Interviewer: The most distinctive feature of this site is a tryptophan on a helix of the target, a winged helix-turn-helix transcriptional regulator from Hyphomicrobiales. The binder is an 80-residue minibinder that lies against it with two helices.
The target sequence is: MIPNDIFKALADPTRRAIFEKLASGSMNAVTLRQGMEISQPAMSQHLSVLRNAKLVREERQGRFVNYEVDPEGLALIAEWLAKYRAYWPARIDALKSLLRDMDQ
The starting binder is: SKAFQRAVREFLRAFKEFLEISEALKNLPENATREEAERLLERFARKLERLSEAAEGLMEEAEAEARRRRARRKAKKKKR

Here is the predicted structure of the unmutated complex.
């Protein structure tokens, strides 16, 4: 089962764009907002969702807060997908067979 | 770390495509033919496989990126 928090976090295209931008390096929220048409409160909410899903983490540097990709969330979803890799092909085949039988 | 950035982009693309096919399955019309349903399920299976592969690739690159960041911190401590 895919972790619900990670699914919800990456279902939003703005949060996907934020996550992709952070792949290039750690940055603060002001820098992250550059080139995006969102308010600072909206950015703060997006970052909170990403942090709660363990996809980004905060790094305090003096009085500034920087954000960076957090490998923990990536490990969780990769482990989940690996656990279900053999499960899903057989499940899909079974569903296709069921659909053929129902169409008779 | 262009490799890491590429791995993130590939994962996010696969994730977006998986979301799209999942929504298409959810909205499959009542009057869809068996062939249409089977095609959609095959696409779902392919997108899921690609997402799994992209997630594994991203894990490998995330580990490599962590090593690169540690090396940069060590080099920074040796400045002149």
């Amino acid at each position: 089962m895919i972790p619900n928090d990670i699914f919800k976090a990456l279902a939003d295209p703005t949060r996907r764009a934020i996550f992709e931008k952070l792949a290039s390096g750690s940055m603060n929220a002001v820098t992250l907002r550059q080139g995006m048409e969102i308010s600072q409160p909206a950015m703060s909410q997006h970052l909170s969702v990403l942090r709660n899903a363990k996809l980004v983490r905060e790094e305090r540097q003096g009085r500034f807060v920087n954000y960076e990709v957090d490998p923990e969330g990536l490990a969780l979803i990769a482990e989940w997908l690996a656990k279900y890799r053999a499960y899903w092909p057989a499940r899909i085949d079974a569903l296709k067979s069921l659909l053929r039988d129902m169409d008779q | 770390s262009k490799a890491f950035q590429r791995a993130v982009r590939e994962f996010l693309r696969a994730f977006k495509e998986f979301l799209e096919i999942s929504e298409a399955l959810k909205n499959l019309p009542e009057n869809a033919t068996r062939e249409e349903a089977e095609r959609l399920l095959e696409r779902f299976a392919r997108k899921l496989e690609r997402l799994s592969e992209a997630a594994e690739g991203l894990m490998e690159e995330a580990e490599a990126e962590a090593r690169r960041r540690r090396a940069r911190r060590k080099a920074k401590k040796k400045k002149r």
Where does that tryptophan sit, and what meets it?

Designer: It is Trp88 of the target, with Trp80, Leu81, Tyr84 and Arg85 nearby. In the starting design, Leu48 on the binder's second helix packs against it. The first helix lies over target residues such as Leu10, Phe19 and Ala23. All of this, structures and binding outcomes alike, is computed, and none of it is an experimental finding. "The template" means the best design so far.

Interviewer: Start with Phe4→Ser/Phe44→Ala. Phe4, on helix 1, packs on the target's Ala23 and Val69, and Phe44, on helix 2, packs on its Ile92. Is this variant predicted to be worse at binding than the template?

Designer: Yes, worse. Neither Ser4 nor Ala44 settles into a reliable position against the target in the model. Both mutations swap a large aromatic side chain for a small one, so lost hydrophobic contact is the likely reason, though the two effects can't be separated. The template stays as it is.

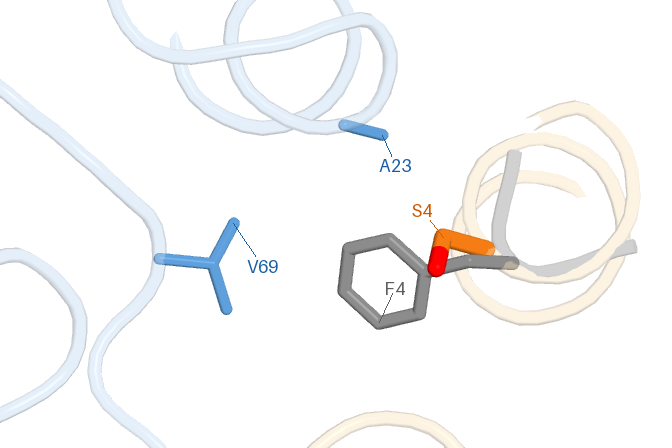
Close-up of Phe4→Ser near the target's Ala23 and Val69, with the old side chain in gray, the new one in orange and the target's residues in blue. The close-ups each come from a single predicted structure, whose polar contacts are dashed; the text counts only contacts that most of the models share.

Interviewer: Now Phe44→Tyr/Leu51→Met/Met59→Phe, all on helix 2. Phe44 packs on Ile92, Leu51 only grazes Leu81, and Met59 packs on Ala75 and Ala78. Does this render the binder less effective at binding the target?

Designer: No; the prediction is equally effective. Tyr44 now packs on Trp88, Met51 reaches Phe7 and Leu81, and Phe59 keeps both alanines, while the binder's Ala55 loses Ala78. All three new side chains are still sizeable and mostly nonpolar, which may be why little changes overall. The template is unchanged.

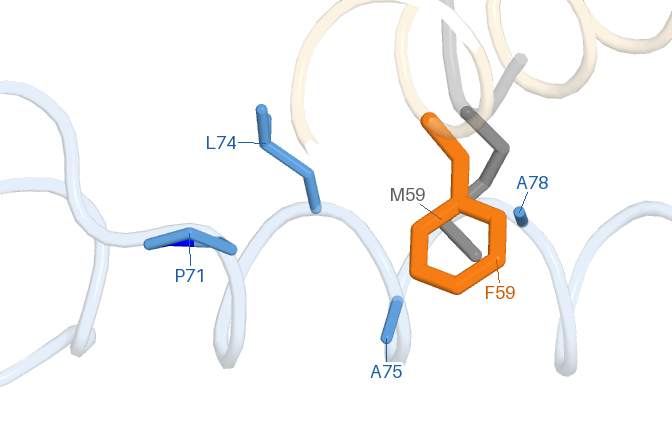
Close-up of Met59→Phe, with the target's Pro71, Leu74, Ala75 and Ala78 drawn.

Interviewer: Ala55→Leu is a single mutation on helix 2, where Ala55 packs on the target's Ala78. Does it give better predicted affinity than the template has?

Designer: No, about equal affinity. Leu55 covers more of the target, touching Ile77, Ala78 and Leu81. The contacts don't explain why this brings no predicted gain; they only show that more of them isn't automatically better. The mutation is not carried forward.

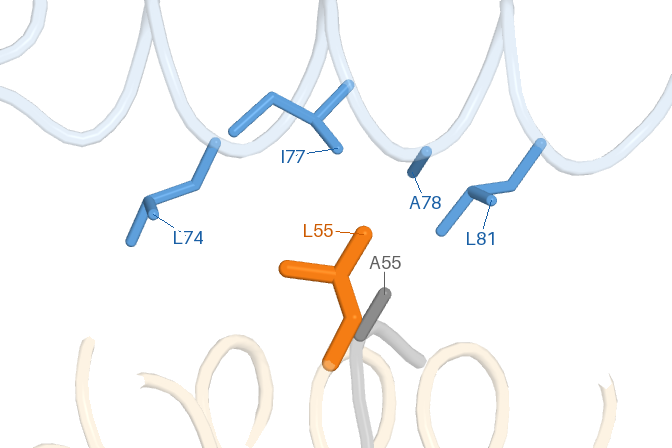
Close-up of Ala55→Leu, with the target's Leu74, Ile77, Ala78 and Leu81 drawn.

Interviewer: Back to the tryptophan. Leu48→Phe replaces the leucine that packs on Trp88. True or false: with this mutation, the binder is no longer predicted to bind the target as well as the template.

Designer: False; it is predicted to bind better. Phe48 touches Trp80, Leu81, Tyr84 and Trp88, where Leu48 had only Trp88. A flat aromatic ring probably suits a surface this rich in aromatic residues. As the only mutation in the variant, it gets the credit, and Phe48 joins the template.

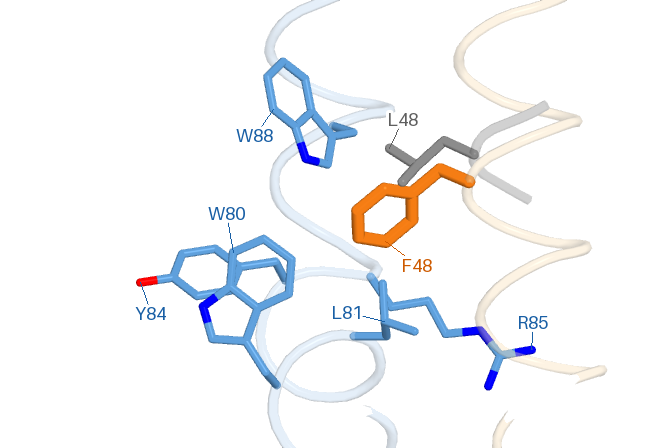
Close-up of Leu48→Phe, with the target's Trp80, Leu81, Tyr84, Arg85 and Trp88 drawn.

Interviewer: With Phe48 in place, take Arg9→Lys/Glu38→Tyr/Leu58→Trp. Arg9, on helix 1, packs on Glu20. On helix 2, Glu38 packs on Lys96 and Leu58 on Leu74. Is the variant worse at binding than the template, by the prediction?

Designer: Yes, worse. The new residues do make contacts: Lys9 keeps Glu20, Tyr38 packs on Lys96 and hydrogen-bonds to it, and Trp58 touches Phe19 and Leu74. But Phe4 loses Val69, Val8 loses Glu20 and Phe11 loses Leu10. The bulk of Trp58 may disturb these neighbors, but with three mutations together that is only a suspicion. The template stands.

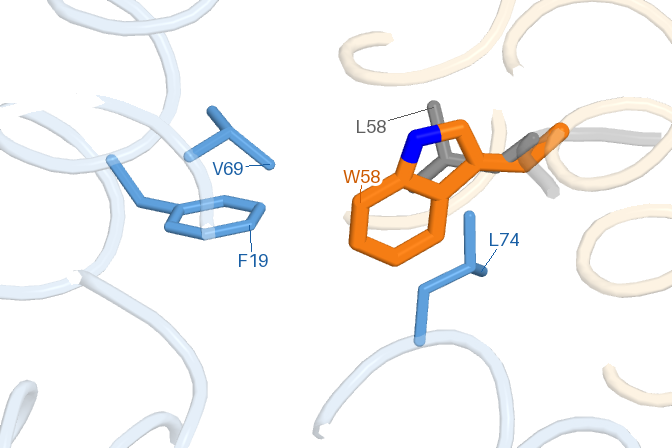
Close-up of Leu58→Trp, with the target's Phe19, Val69 and Leu74 drawn.

Interviewer: Ala62→Leu is next, farther along helix 2, where Ala62 makes only slight contact with Pro71 and Leu74. Does it render the binder less effective at binding?

Designer: No; it is predicted to be equally effective. Leu62 packs properly on Pro71 and Leu74, and Phe15 gains Ile77, but the binder's Arg69 loses its salt bridge with the target's Glu68. The added hydrophobic contact and the lost charge pair may offset each other. The template keeps Ala62.

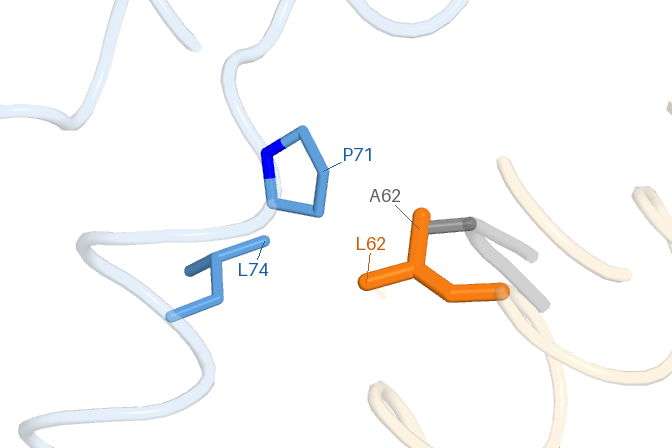
Close-up of Ala62→Leu, with the target's Pro71 and Leu74 drawn.

Interviewer: The same Ala62→Leu returns in Phe4→Asn/Leu41→Glu/Ala62→Leu. Phe4 packs on Ala23 and Val69, and Leu41, on helix 2, packs on Ile92. Does the trio give better predicted affinity than the template has?

Designer: No, poorer affinity. The whole binder shifts in the model. Asn4 hardly meets Ala23, Glu41 packs on Leu95, and Leu62 now lies on Val69. Arg34 also loses Leu99 and its salt bridge with Asp103. Since Ala62→Leu alone is neutral, suspicion falls on the other two, which put polar or charged groups where hydrophobic ones had been. Which matters more is unresolved, and none is kept.

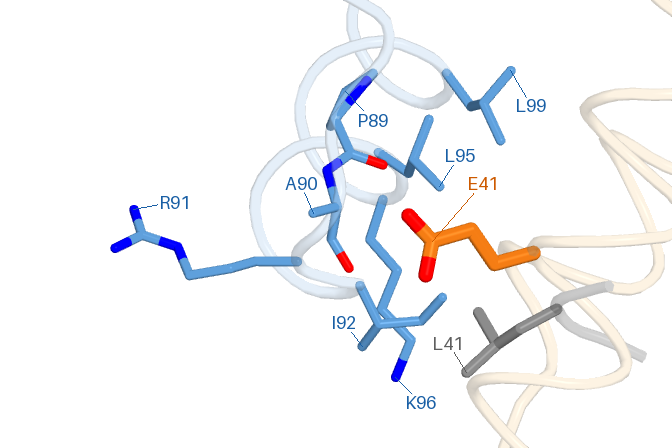
Close-up of Leu41→Glu, with the target's Pro89, Ala90, Arg91, Ile92, Leu95, Lys96 and Leu99 drawn.

Interviewer: Consider Gln5→Glu/Glu42→Asp. Gln5, on helix 1, packs on Ala23 and Ser24, and Glu42, on helix 2, forms a salt bridge with Lys96. True or false: the binder is no longer predicted to bind as well as the template.

Designer: False; it is predicted to bind better. Glu5 keeps both of its neighbors and Asp42 keeps the salt bridge. Elsewhere, Glu38 gains a salt bridge with Arg100, and Ser52 packs on Arg85. The direct contacts hardly change, so they don't explain the gain or say which mutation earns it. Both enter the template.

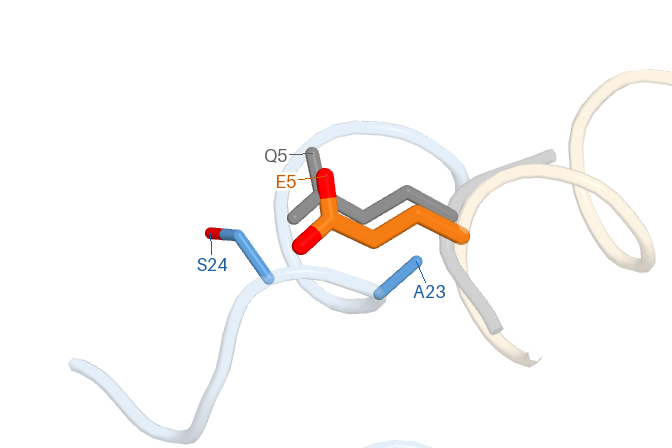
Close-up of Gln5→Glu, with the target's Ala23 and Ser24 drawn.

Interviewer: From that template, Phe18→Tyr changes a helix 1 residue that packs on the target's Phe7. Is the variant predicted to be worse at binding than the template?

Designer: No, they're comparable. Tyr18 still packs on Phe7. Tyrosine keeps the aromatic ring and adds a hydroxyl, which apparently neither helps nor hurts here. Phe18 stays in the template.

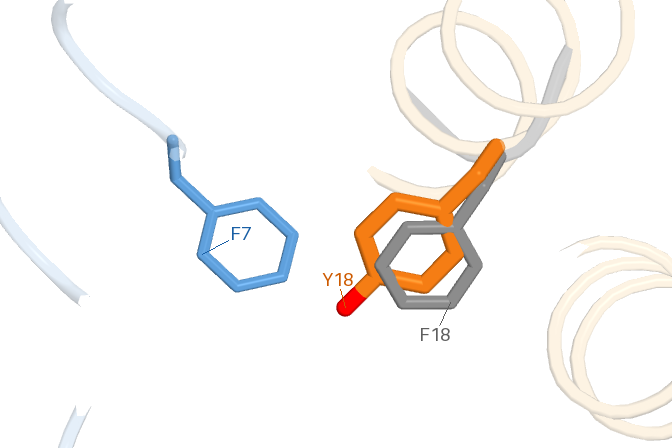
Close-up of Phe18→Tyr, with the target's Phe7 drawn.

Interviewer: Ser52→Ile/Met59→Tyr changes two helix 2 residues. Ser52 packs on Leu81 and Arg85, and Met59 on Leu74 and Ala75. Does the pair render the binder less effective at binding the target?

Designer: Yes, less effective, according to the prediction. Ile52 holds the same two residues, and Tyr59 packs on Ala75 and Ala78. Meanwhile Phe48 loses Trp80, and the binder's Arg73 loses a salt bridge with the target's Glu59. Those losses may contribute, but the pair can't be untangled. The template is unchanged.

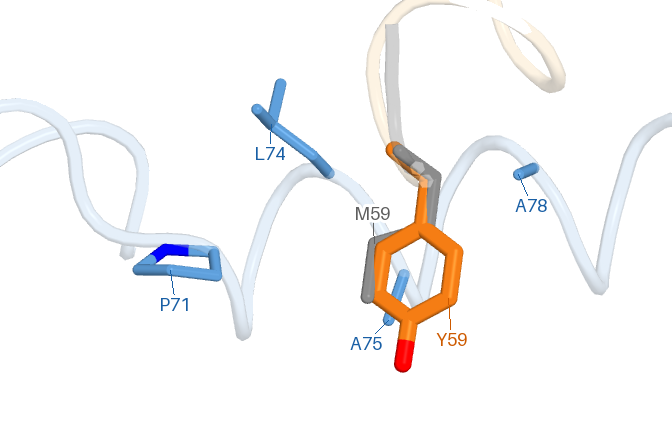
Close-up of Met59→Tyr, with the target's Pro71, Leu74, Ala75 and Ala78 drawn.

Interviewer: Phe18→Tyr comes back in Phe15→Val/Phe18→Tyr/Ala45→Leu. Phe15, on helix 1, packs on Phe7, Leu10 and Ile77, Phe18 packs on Phe7, and Ala45, on helix 2, just brushes Ile92. Is the predicted affinity better than the template's?

Designer: Yes, better affinity. Val15 keeps only Leu10 and Tyr18 keeps Phe7, while Leu45 packs on Trp88 and Pro89. Phe11 also gains Leu74, and Leu51 gains Phe7. Because Phe18→Tyr is neutral by itself, the gain probably involves one or both of the others. Leu45's new hydrophobic contact is a plausible source, but not an isolated one. All three join the template.

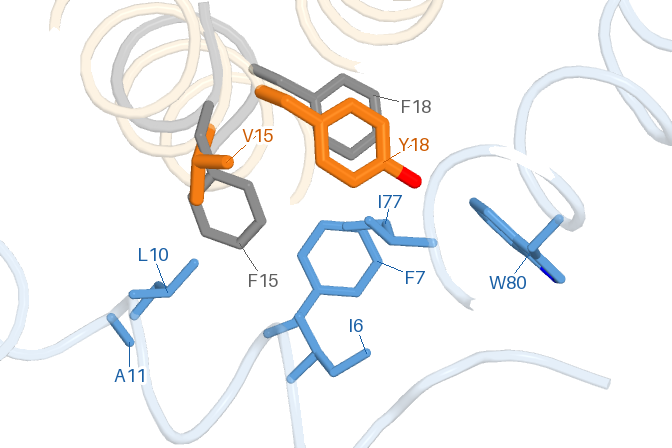
Close-up of Phe15→Val and Phe18→Tyr, with the target's Ile6, Phe7, Leu10, Ala11, Ile77 and Trp80 drawn.

Interviewer: Next is Phe11→Met/Leu45→Ile/Leu58→Trp. Phe11, on helix 1, packs on Leu10, Leu74 and Ile77. On helix 2, Leu45 packs on Trp88 and Pro89, and Leu58 on Leu74. True or false: the binder is no longer predicted to bind as well as the template.

Designer: True; it is predicted to bind far less well. Met11 keeps only Ile77, Ile45 holds both of its partners, and Trp58 touches Phe19 and Leu74. Losing the aromatic ring at 11 is one likely cost. Trp58 has now appeared in two weaker variants, always in company, so it is suspect but unproven. The template stays.

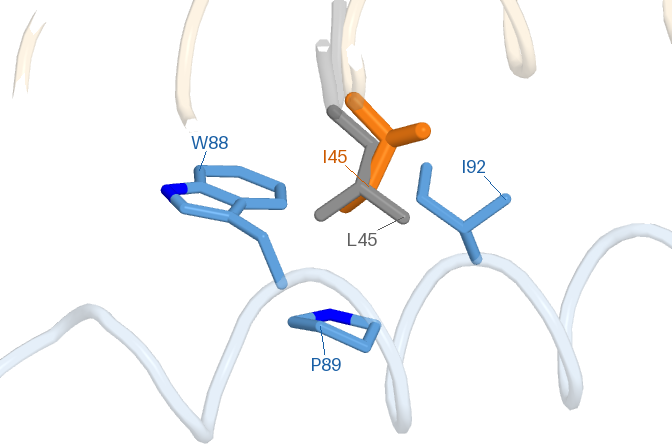
Close-up of Leu45→Ile, with the target's Trp88, Pro89 and Ile92 drawn.

Interviewer: Ser1→Gly is at the very start of the chain, in a loop, where Ser1 has no steady contact with the target. Is the variant worse at binding than the template in the prediction?

Designer: No, they're comparable. Gly1 makes no steady contact either, so little at the interface could change. Ser1 remains.

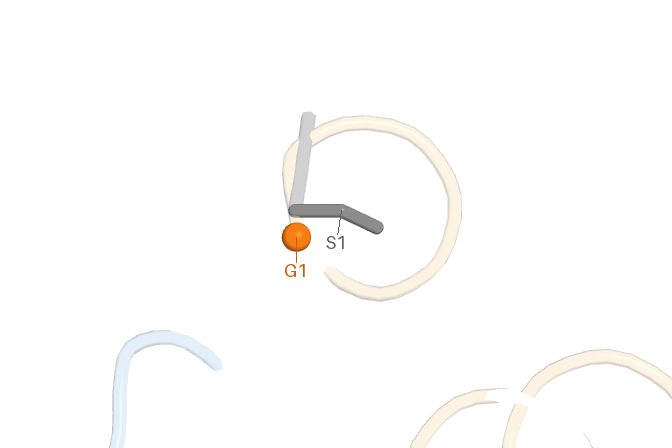
Close-up of Ser1→Gly, with no target residue close enough to be drawn.

Interviewer: Lys77→Gly is near the other end of the chain, late in helix 2, and Lys77 also lacks a steady target contact. Does it render the binder less effective?

Designer: No; equally effective, as far as the model can tell. Gly77 doesn't touch the target either. Glycine usually loosens a helix, but here, away from the interface, no cost appears. Lys77 remains.

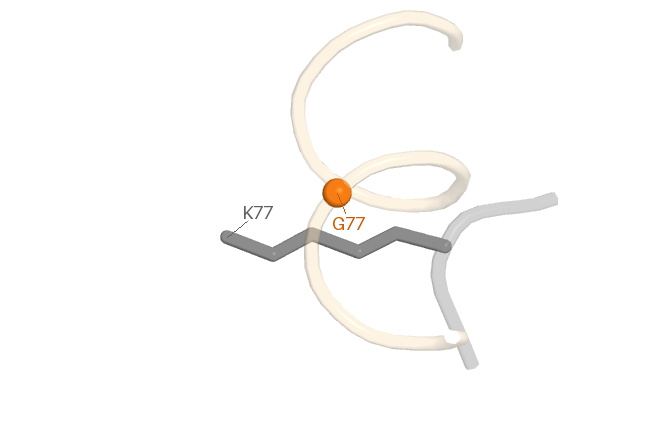
Close-up of Lys77→Gly, with no target residue close enough to be drawn.

Interviewer: Then Glu5→Leu/Phe44→Leu/Ala55→Ser. Glu5 packs on Ala23 and Ser24, Phe44 on Trp88, and Ala55 on Ala78. Does this give better predicted affinity than the template has?

Designer: No, poorer affinity. Leu5 has only faint contact with Glu20 and Ala23, and Leu44 is similarly loose against Trp88 and Ile92. Ser55 keeps Ala78. Arg9 gains a salt bridge with Glu20, but Phe11 loses Leu74. Weaker packing at 5 and 44 is the likely reason, with no way to divide the blame. Nothing is carried forward.

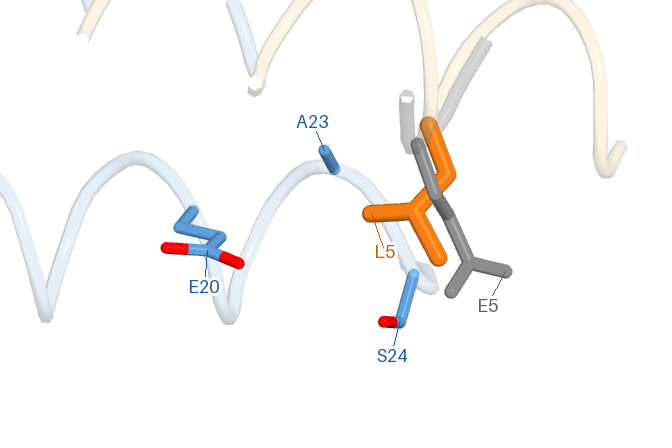
Close-up of Glu5→Leu, with the target's Glu20, Ala23 and Ser24 drawn.

Interviewer: Glu49→Trp puts a large aromatic residue on helix 2, where Glu49 barely reaches Arg85 and Pro89. True or false: the binder is no longer predicted to bind as well as the template.

Designer: False; it is predicted to bind just as well. Trp49 packs on Arg85, but the extra contact brings no predicted gain. It may be offset by the loss of a negative charge beside that arginine. Glu49 stays.

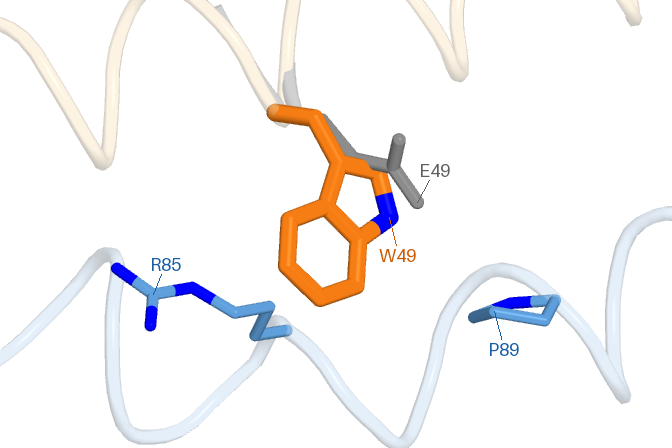
Close-up of Glu49→Trp, with the target's Arg85 and Pro89 drawn.

Interviewer: Leu12→Phe is a single mutation on helix 1. Leu12 packs on Leu10, Arg16, Phe19 and Glu20. Is the variant predicted to be worse at binding than the template?

Designer: Yes, far worse. Phe12 touches the same four residues, yet its neighbors suffer: Val8 loses Ala23, Arg9 loses Glu20 and Phe11 loses Leu10. The larger ring probably crowds a spot that leucine fits. With nothing else changed, the loss belongs to this mutation, and Leu12 stays.

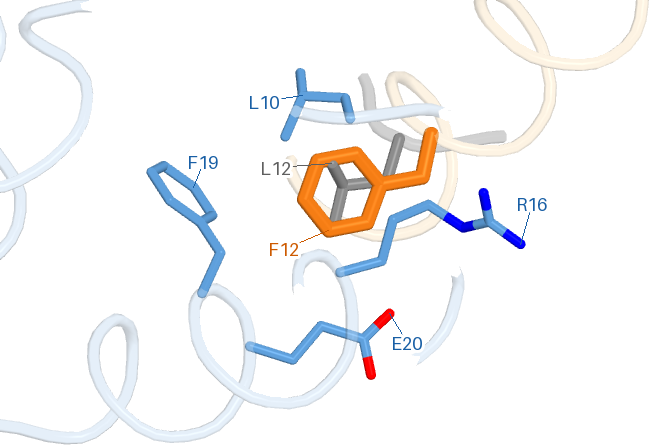
Close-up of Leu12→Phe, with the target's Leu10, Arg16, Phe19 and Glu20 drawn.

Interviewer: The same position changes in Leu12→Pro/Leu41→Ile/Glu56→Arg. Leu12 has the four contacts just described, Leu41 packs on Ile92 and Leu95, and Glu56 lightly touches Ala82 and Arg85. Does the trio render the binder less effective?

Designer: No; equally effective in the prediction. Pro12 keeps Arg16, Phe19 and Glu20, Ile41 keeps both partners, and Arg56 barely touches Ala78. That is surprising, because proline usually disrupts a helix. The contacts don't explain the tolerance, and one mutation may be masking another. The template is unchanged.

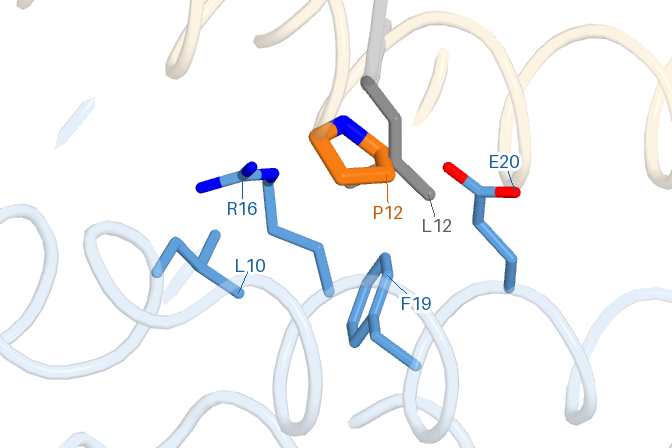
Close-up of Leu12→Pro, with the target's Leu10, Arg16, Phe19 and Glu20 drawn.

Interviewer: Which design stands as the overall best?

Designer: The template with Gln5→Glu, Phe15→Val, Phe18→Tyr, Glu42→Asp, Ala45→Leu and Leu48→Phe. It is predicted to bind far better than the starting design.
Its sequence is: SKAFERAVREFLRAVKEYLEISEALKNLPENATREEAERLLDRFLRKFERLSEAAEGLMEEAEAEARRRRARRKAKKKKR

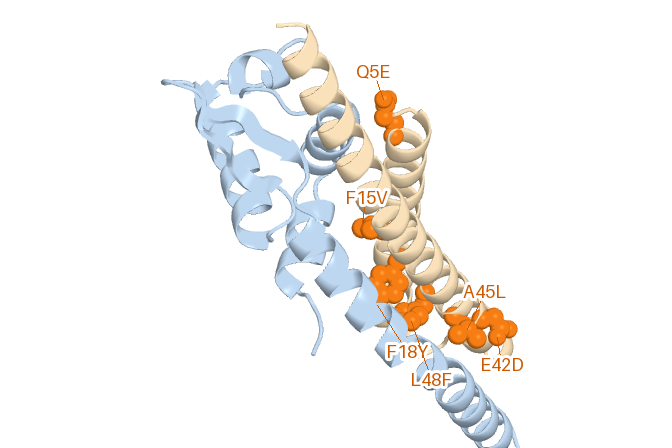
The whole final complex, with the target in pale blue, the binder in pale orange, and the side chains that differ from the start as orange spheres.

Interviewer: So what does this target want from a binder?

Designer: The predictions favor an aromatic residue at 48, facing the target's Trp80, Tyr84 and Trp88; that is the clearest gain. Beside it, leucine at 45 arrives with an improvement, though not alone. On helix 1, they favor leucine at 12 and clearly disfavor phenylalanine there; proline passes only in a mixed variant.

Phe4, Phe11 and Phe44 look worth keeping large and hydrophobic. Every replacement tried at 4 and 11 falls in a weaker variant, as do alanine and leucine at 44, while tyrosine at 44 is tolerated. All of these came in combinations, so the lesson is probable rather than proven. The same doubt covers position 41, where leucine or isoleucine fits and glutamate appears in a weaker variant, and position 58, where leucine seems safer than tryptophan.

Around the target's Lys96 and Arg100, acids at 38 and 42 make sense, since opposite charges attract. Glutamate at 5 comes with a gain, for reasons the contacts leave open.

What should be avoided is bulk for its own sake. Larger side chains at 49, 55 and 62 add contacts but no predicted benefit, and at 12 extra size is costly. The chain ends tested, 1 and 77, seem free to vary.